The starting design was a nanobody directed at an HPt domain-containing protein from Neosynechococcus sphagnicola, and it sat against a largely helical surface. All structures and binding effects described here came from computation, not experiment.

Target: MQEPSHQNDPPSENPINWEFLHQLSDGDTEFQMELLDVFVTDTQSNLDLIKTAIAAQDCRGVEQSAHRIKGASGSLGITAMQSVAATLEDQARDQQLTDAIELLSRLEWLLQTVEAAGSLAS

Starting nanobody: QVQLVESGGGLVQPGGRLRLSCAASGFTFSLAYMQWYRQSPGTERELVAAINAAGDFTDYGDSVKGRFTISRDNAKTTVYLEMNSLKPEDTATYYCSASVIFTEYWGRGTQVTVSS

Backbone model:
């Protein structure tokens, strides 16, 4: 289930800013993996909430969960997810859910990419 | 305890400039995704500017692009909003926000009034 943005996805593109995480963790790989694990777990929970909120036409629910993903992504330097979550949040705030399924699918794909990248680094 | 303290607001004429500061304490600032929001009476708050924890990505609301600049100083645990070419429409309470992974903190806000 690939949801290409139809942007250039460079062959070596990595959604994780390893330089930032290494600086943040002072090279502690175990701490890096704990941060990514919390991120993956809690983001998946928020994506499940978004899916439910879209089905219920609950714009506020979509906005709130997208906001949380945006903040966590920005905190960990995961810019691709930060950008998509911000778009979803803005659209939901304007009560526009037309693109919500597409944006959710992009976030799901990006999260799988983050999870895979984290597993390979361990 | 977590604190976010905004300052630098005030009354200014159209075309003027202001610099807002948000001094942060009580959390690991280098993990913080920092944002400025604003809200006028009778409206929903809106994003003004954001800077990610790494400091390498910024975002701005459409109405302020090219006029406002967000920056951060990790040594002073402070985020700034440089506001140029101010318009009456920029009149609002400006709030500082910090996201540390999934935990979010808010300041009490500072008033900016742009009036001729």
């Amino acid at each position: 289930m690939q949801e290409p943005s139809h942007q250039n996805d460079p062959p070596s593109e990595n959604p994780i800013n390893w330089e930032f995480l290494h600086q943040l963790s002072d090279g502690d790989t175990e701490f890096q993996m704990e941060l990514l694990d919390v991120f993956v777990t809690d983001t998946q929970s928020n994506l499940d909430l978004i899916k439910t909120a879209i089905a219920a036409q609950d714009c506020r629910g979509v906005e709130q969960s997208a906001h949380r993903i945006k903040g966590a992504s920005g905190s960990l330097g995961i810019t691709a997810m930060q950008s998509v979550a911000a778009t979803l949040e803005d659209q939901a705030r304007d009560q526009q859910l037309t693109d919500a399924i597409e944006l959710l699918s992009r976030l799901e794909w990006l999260l799988q990419t983050v999870e895979a990248a984290g597993s390979l680094a361990s | 305890q977590v604190q976010l303290v905004e300052s630098g607001g005030g009354l200014v004429q159209p075309g003027g400039r202001l610099r807002l500061s948000c001094a942060a304490s009580g959390f690991t600032f280098s993990l913080a995704y920092m944002q400025w929001y604003r809200q006028s009476p009778g409206t929903e708050r809106e994003l003004v500017a954001a800077i990610n924890a790494a400091g390498d990505f910024t975002d701005y609301g459409d109405s302020v692009k090219g006029r406002f600049t967000i920056s951060r100083d990790n040594a002073k645990t402070t985020v700034y909003l440089e506001m140029n070419s101010l318009k009456p429409e920029d009149t609002a309470t400006y709030y500082c926000s910090a996201s540390v992974i999934f935990t979010e903190y808010w300041g009490r806000g500072t008033q900016v009034t742009v009036s001729s």

Residues are numbered sequentially along each chain, not by an antibody scheme. In CDR1, Leu31 lay against target Leu24, Tyr33 covered target Lys70, Gly71 and Gly74, and Gln35 hydrogen-bonded to that lysine. In CDR2, Ala53 formed a backbone hydrogen bond with target Gly74. CDR3 placed Phe102 among target Phe39, Asp42, Thr43, Arg68 and Ala72. Each design was compared with the parent sequence, the best found up to that point.

Introduced into this binder, Leu31Thr/Ala53Phe/Ser99Gly/Val100Asn was a large predicted setback for binding. No reliable pose emerged. Ala53 had fitted close against target Gly74 and Ser75, where a phenyl ring may have lacked room, but no single edit could be blamed.

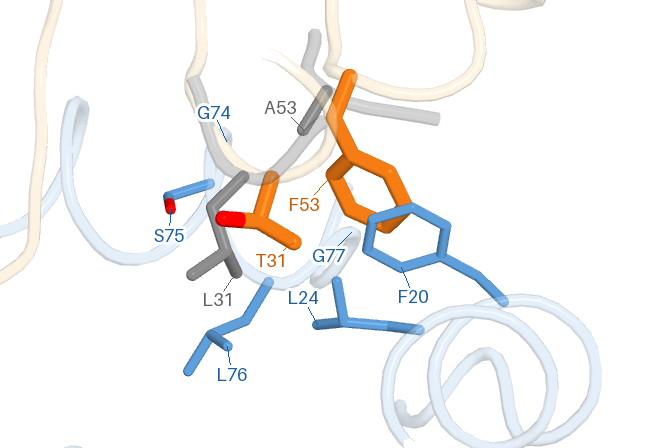
Ala53Phe and Leu31Thr, laid onto the parent pose near target Leu24, Gly74 and Ser75, with old side chains gray, new ones orange and target residues blue. The close-ups each come from a single predicted structure, whose polar contacts are dashed; a bond that most other predictions lack is treated as absent in the text.

Here Leu31Phe, on its own, lowered predicted binding. The ring retained the contact with target Leu24 and reached Leu35, while the backbone still bonded to target Ser75. The added hydrophobic contact did not explain the decline.

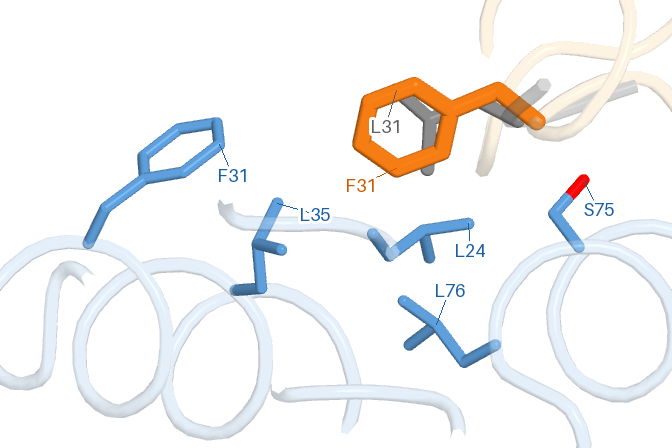
Leu31Phe beside target Leu24, Leu35 and Ser75.

Given Tyr33Lys, the model expected greatly diminished binding. It could not place the binder with confidence. The tyrosine had covered target Lys70 and the neighboring glycines, so the edit probably set a positive charge beside another in a spot suited to nonpolar packing.

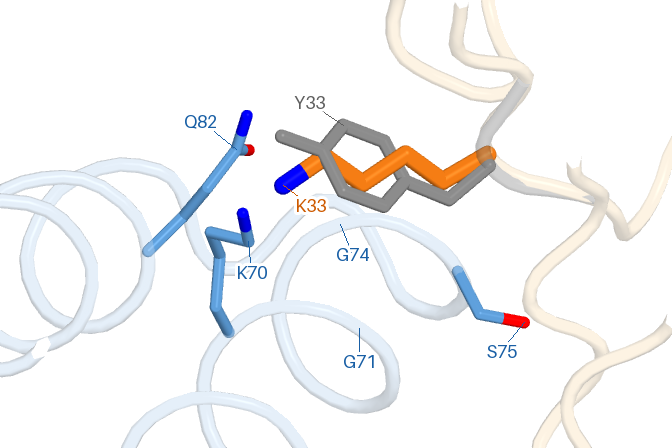
Tyr33Lys, laid onto the parent pose near target Lys70, Gly71 and Gly74.

Leu31Ala/Asn52Thr/Ala53Tyr/Ile101Met appeared to leave predicted affinity much lower. The pose was again uncertain. Shortening the side chain facing target Leu24 and putting another ring near target Gly74 were both plausible causes, though neither was isolated.

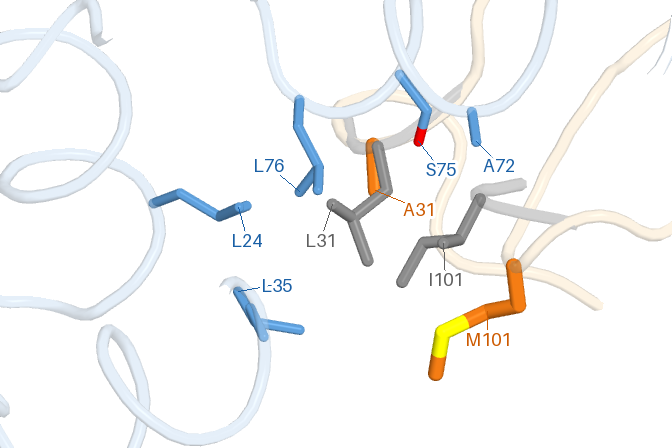
Ile101Met and Leu31Ala, laid onto the parent pose near target Leu24, Ala72 and Ser75.

In the model, Val100Ile/Glu104Arg rendered the binder far less sticky toward the target. No dependable pose remained. Val100 had only grazed target Ser75, whereas Glu104 had hydrogen-bonded to target His67, making the charge reversal the likelier culprit.

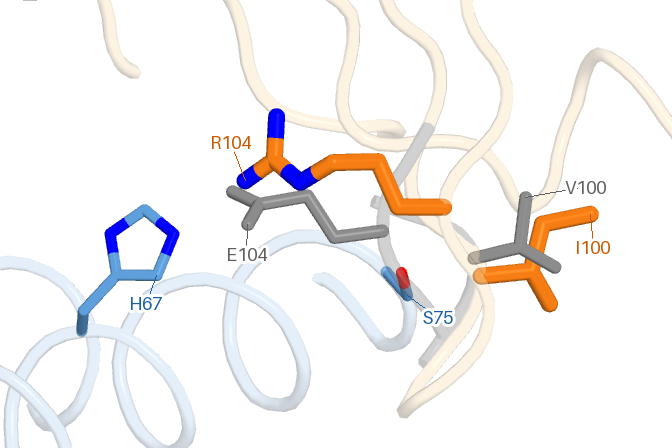
Glu104Arg and Val100Ile, with target His67 and Ser75.

Once Leu31Lys/Ala53Gly/Ile101Gly/Phe102Ile was introduced, the predicted interaction weakened sharply. Without a credible pose, only the old contacts offered clues: a charge now occupied the position facing target Leu24, and the ring against target Phe39 and Ala72 was gone. The parent sequence was still the starting design.

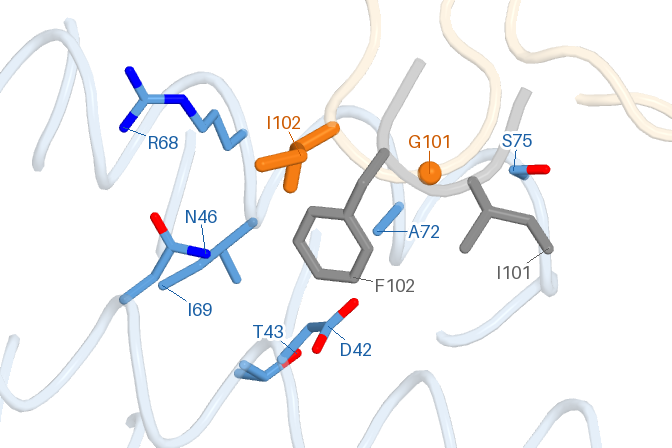
Phe102Ile and Ile101Gly, laid onto the parent pose near target Asp42, Arg68, Ala72 and Ser75.

Leu31Phe/Ala54Pro/Phe57Trp/Ser99Trp was a predicted improvement for binding. Phe31 kept the leucine's contacts, and Pro54 added target Gly77 to the existing contact with Phe20. Where Phe57 had met target Gln82, Trp57 also spread over Thr79, Ser83 and Ala86. Trp99 extended beyond target Gly71 to His67 and Arg68. Elsewhere, binder Asn52 gained a hydrogen bond to target Thr79, and Phe102 traded target Arg68 for Val38.

The broad indole rings plausibly covered more helix surface, but the credit belonged to the set, which included an edit that had been unfavorable alone. This design became the parent sequence.

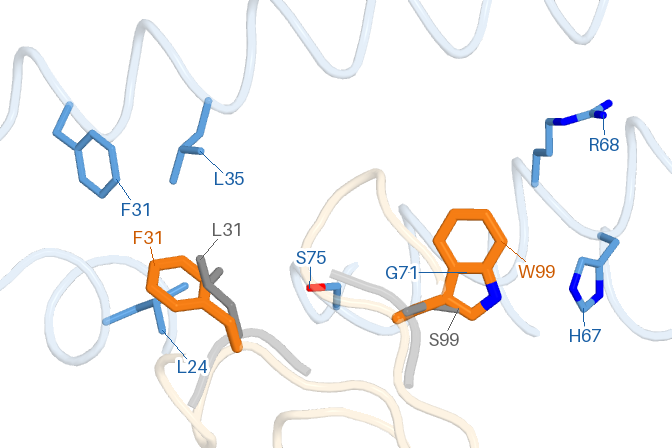
Leu31Phe and Ser99Trp, with target Leu24, His67, Arg68 and Gly71.

Here Phe31Asn/Trp57Tyr/Phe102Val/Glu104Thr lowered computed binding substantially. Asn31 lost the backbone bond to target Ser75, Tyr57 no longer reached target Ala86, Val102 gave up target Phe39 and Ala72, and Thr104 let go of target His67. The smaller side chains seemed to thin the interface in several places at once.

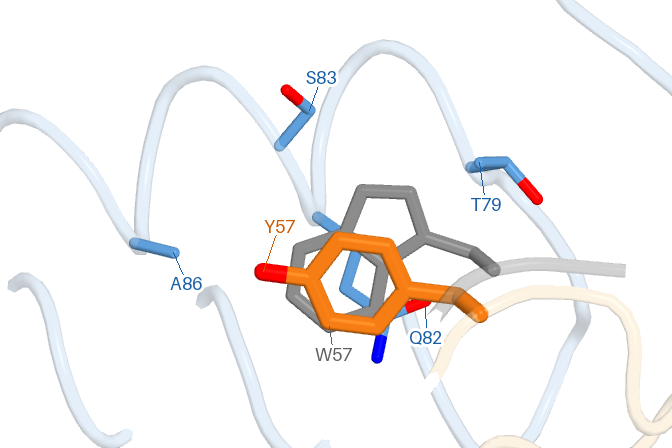
Trp57Tyr beside target Thr79, Gln82, Ser83 and Ala86.

Given Tyr33Asp/Trp57Pro, the model expected severely diminished binding. It settled on no convincing pose. Aspartate might have paired with target Lys70, but it could hardly cover the nearby glycines, and proline lacked the indole's reach along target Thr79 to Ala86.

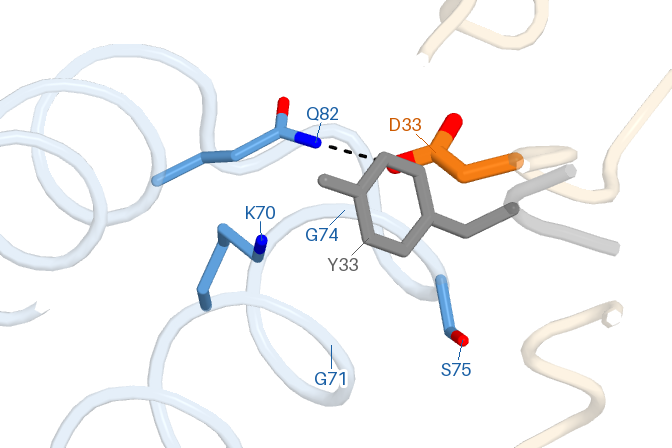
Tyr33Asp near target Lys70, Gly71 and Gly74.

Tyr33Met/Ile101Leu appeared to leave predicted affinity higher. Met33 stayed against target Lys70 and Gly74 but released Gly71, whose backbone now accepted a hydrogen bond from binder Trp99. Leu101 kept the backbone bond to target Ser75 and added packing against Leu35 and Leu76. The flexible, uncharged methionine may have made room for the tryptophan, although the edits were not tested separately. Both passed into the parent sequence.

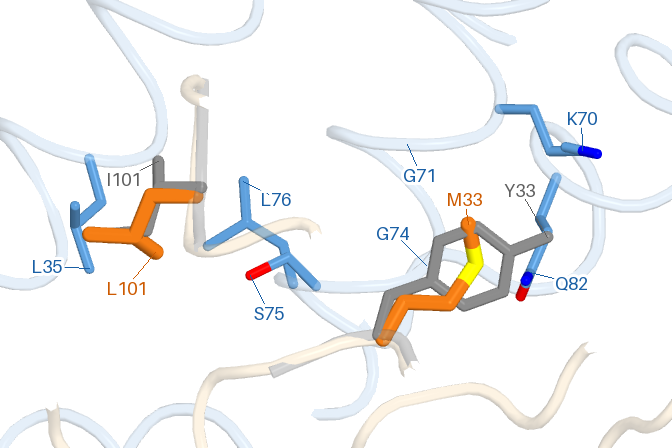
Tyr33Met and Ile101Leu, with target Leu35, Lys70, Gly74 and Leu76.

Glu104Leu rendered the modelled binder less sticky toward the target. Glutamate had both rested against and hydrogen-bonded to target His67, whereas leucine scarcely met it. Binder Trp99 switched its hydrogen bond from target Gly71 to His67, and CDR2 gained contacts, evidently without compensating. The histidine seemed to favor a long hydrogen-bond acceptor at position 104, consistent with the earlier arginine and threonine designs.

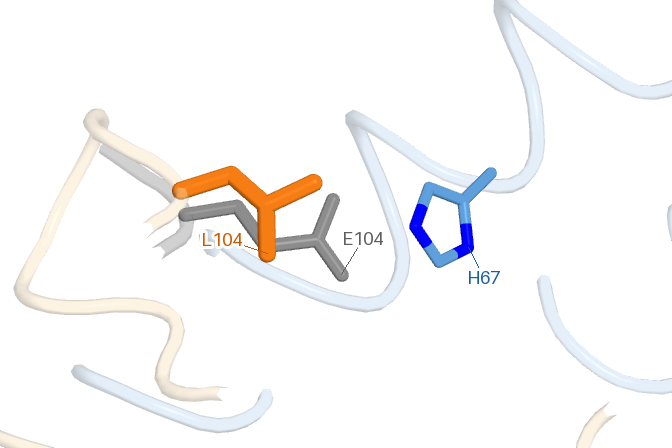
Glu104Leu beside target His67.

Once Pro54Tyr/Asp56Ser was introduced, the computed interaction weakened greatly. Tyr54 held target Phe20 but lost Gly77, and Ser56 gave up the aspartate's faint contact with target Thr79. Binder Trp99 exchanged its bond to target Gly71 for a backbone bond to Ser75. These modest shifts hardly explained so large a fall, though proline may have helped shape CDR2.

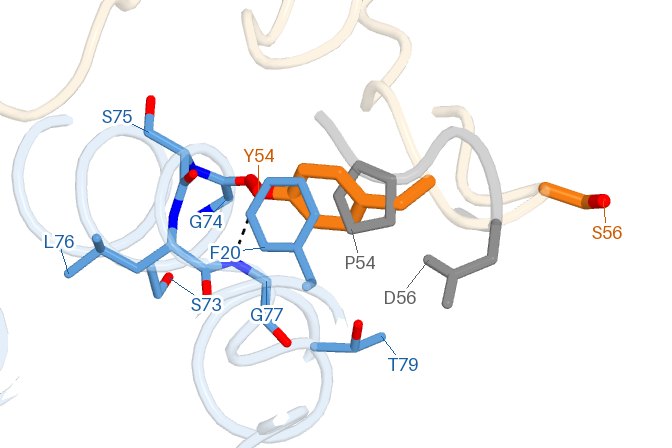
Pro54Tyr and Asp56Ser near target Phe20, Gly77 and Thr79.

Phe31Ala/Met33Tyr/Trp57Phe/Trp99Glu was a major predicted setback for binding. Ala31 still met target Leu24 and Tyr33 regained target Gly71, but Phe57 fell short of target Ala86. Glu99 lost the packing against target His67 and Arg68 and the hydrogen bond to Gly71. Removing both indoles probably mattered, with individual shares unresolved.

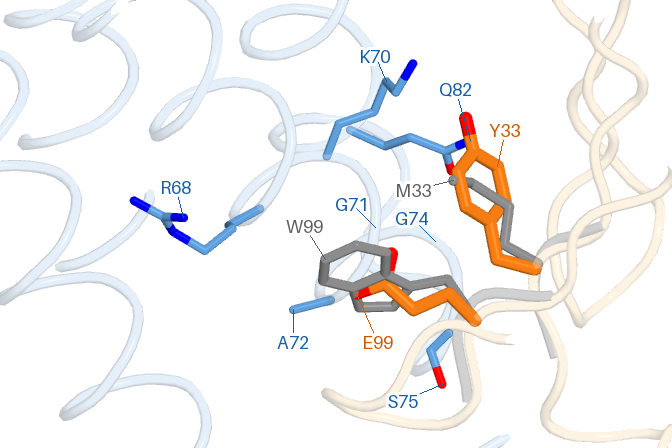
Met33Tyr and Trp99Glu near target Arg68, Lys70, Gly71 and Gly74.

Here Leu101Gly raised predicted binding. Glycine surrendered the leucine's packing against target Leu35 and Leu76 but preserved the backbone bond to Ser75. Binder Phe31 now packed against target Ser75 and Leu76, and binder Asp56 hydrogen-bonded to target Thr79. Removing a side chain apparently let the neighboring ring settle into the hydrophobic patch. Glycine had also appeared here in an unfavorable combination, but one with lysine at 31 and no ring at 102. The edit joined the parent sequence.

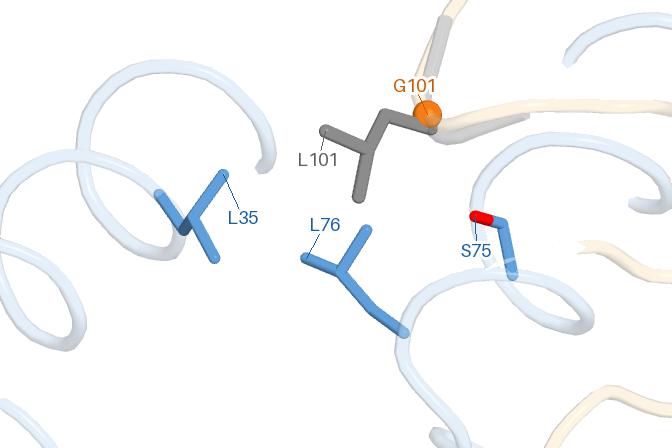
Leu101Gly beside target Leu35, Ser75 and Leu76.

Given Asp56Pro, the model expected diminished binding. Proline lost the hydrogen bond to target Thr79 and made no lasting contact of its own. Although binder Asn52 and Trp57 gained contacts with target Gln82 and Ser83, respectively, the lost bond or a more constrained loop presumably outweighed them.

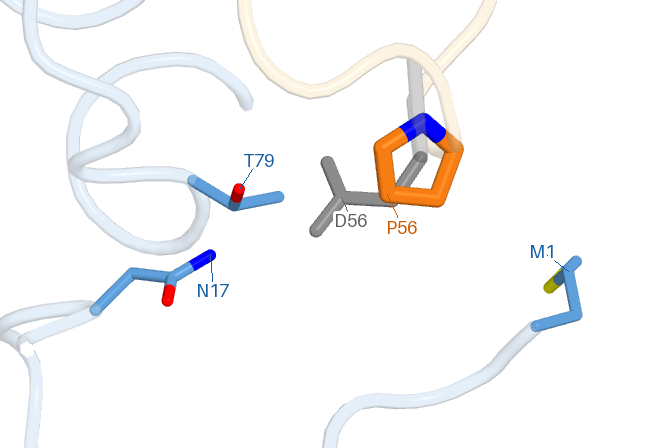
Asp56Pro near target Asn17 and Thr79.

Asp59Arg/Gly101Tyr appeared to leave predicted affinity far lower. Asp59 had sat near the like-charged target Asp90, and Arg59 formed a salt bridge with it while touching Ala86. Tyr101 reached target Leu24 and Leu35, but binder Phe31 lost target Ser75 and Leu76, and Asp56 lost its bond to target Thr79. The tyrosine may have crowded Phe31, and the salt bridge's own worth remained unknown.

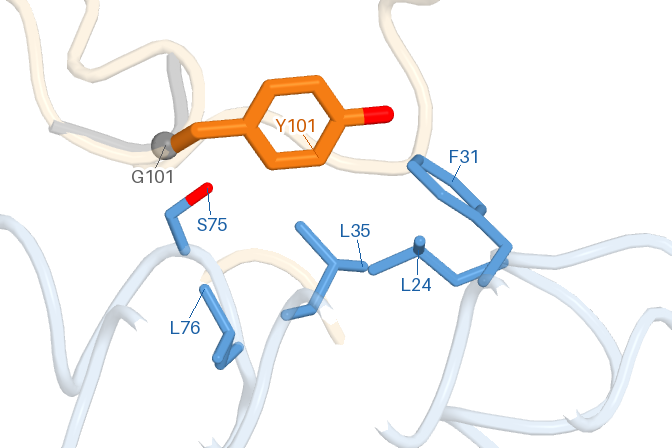
Gly101Tyr beside target Leu24, Leu35, Ser75 and Leu76.

The best design overall was the one produced by Leu101Gly. Relative to the start, it carried Leu31Phe/Tyr33Met/Ala54Pro/Phe57Trp/Ser99Trp/Ile101Gly, with a confidently modelled interface and much stronger predicted binding.

Final nanobody: QVQLVESGGGLVQPGGRLRLSCAASGFTFSFAMMQWYRQSPGTERELVAAINAPGDWTDYGDSVKGRFTISRDNAKTTVYLEMNSLKPEDTATYYCSAWVGFTEYWGRGTQVTVSS

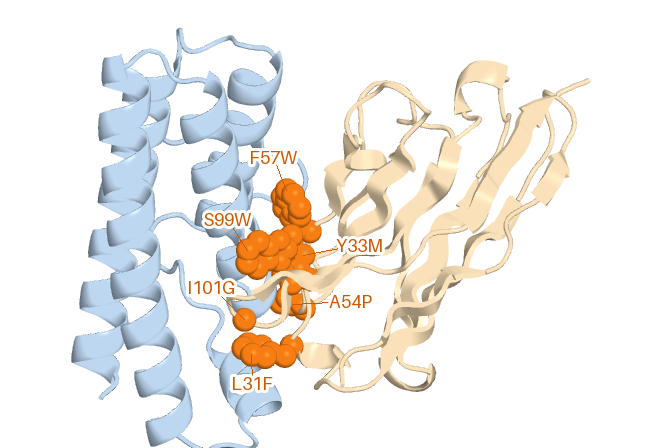
The final complex, with the target pale blue, the binder pale orange and side chains that differ from the start as orange spheres.

For this target, the predictions favored a close fit over Gly71, Gly74 and Ser75, held by backbone hydrogen bonds from binder positions 31, 53 and 101 and flanked by aromatic side chains. The best combination had tryptophans at 57 and 99 along the helices, Phe102 against target Val38, Phe39 and Ala72, and Phe31 on the target's leucine patch, with glycine at 101 apparently leaving it room. It also had uncharged methionine at 33, compact residues at 53 and 54, and hydrogen-bonding carboxylates at 56 and 104 for target Thr79 and His67.

The predictions argued against lysine at 33, leucine at 104 and proline at 56. Less certainly, since these edits came in groups, they disfavored aspartate at 33, rings at 53 and smaller replacements for the aromatics. Added contacts did not always help, and the value of bulk at 31 and 101 seemed to depend on the surrounding residues.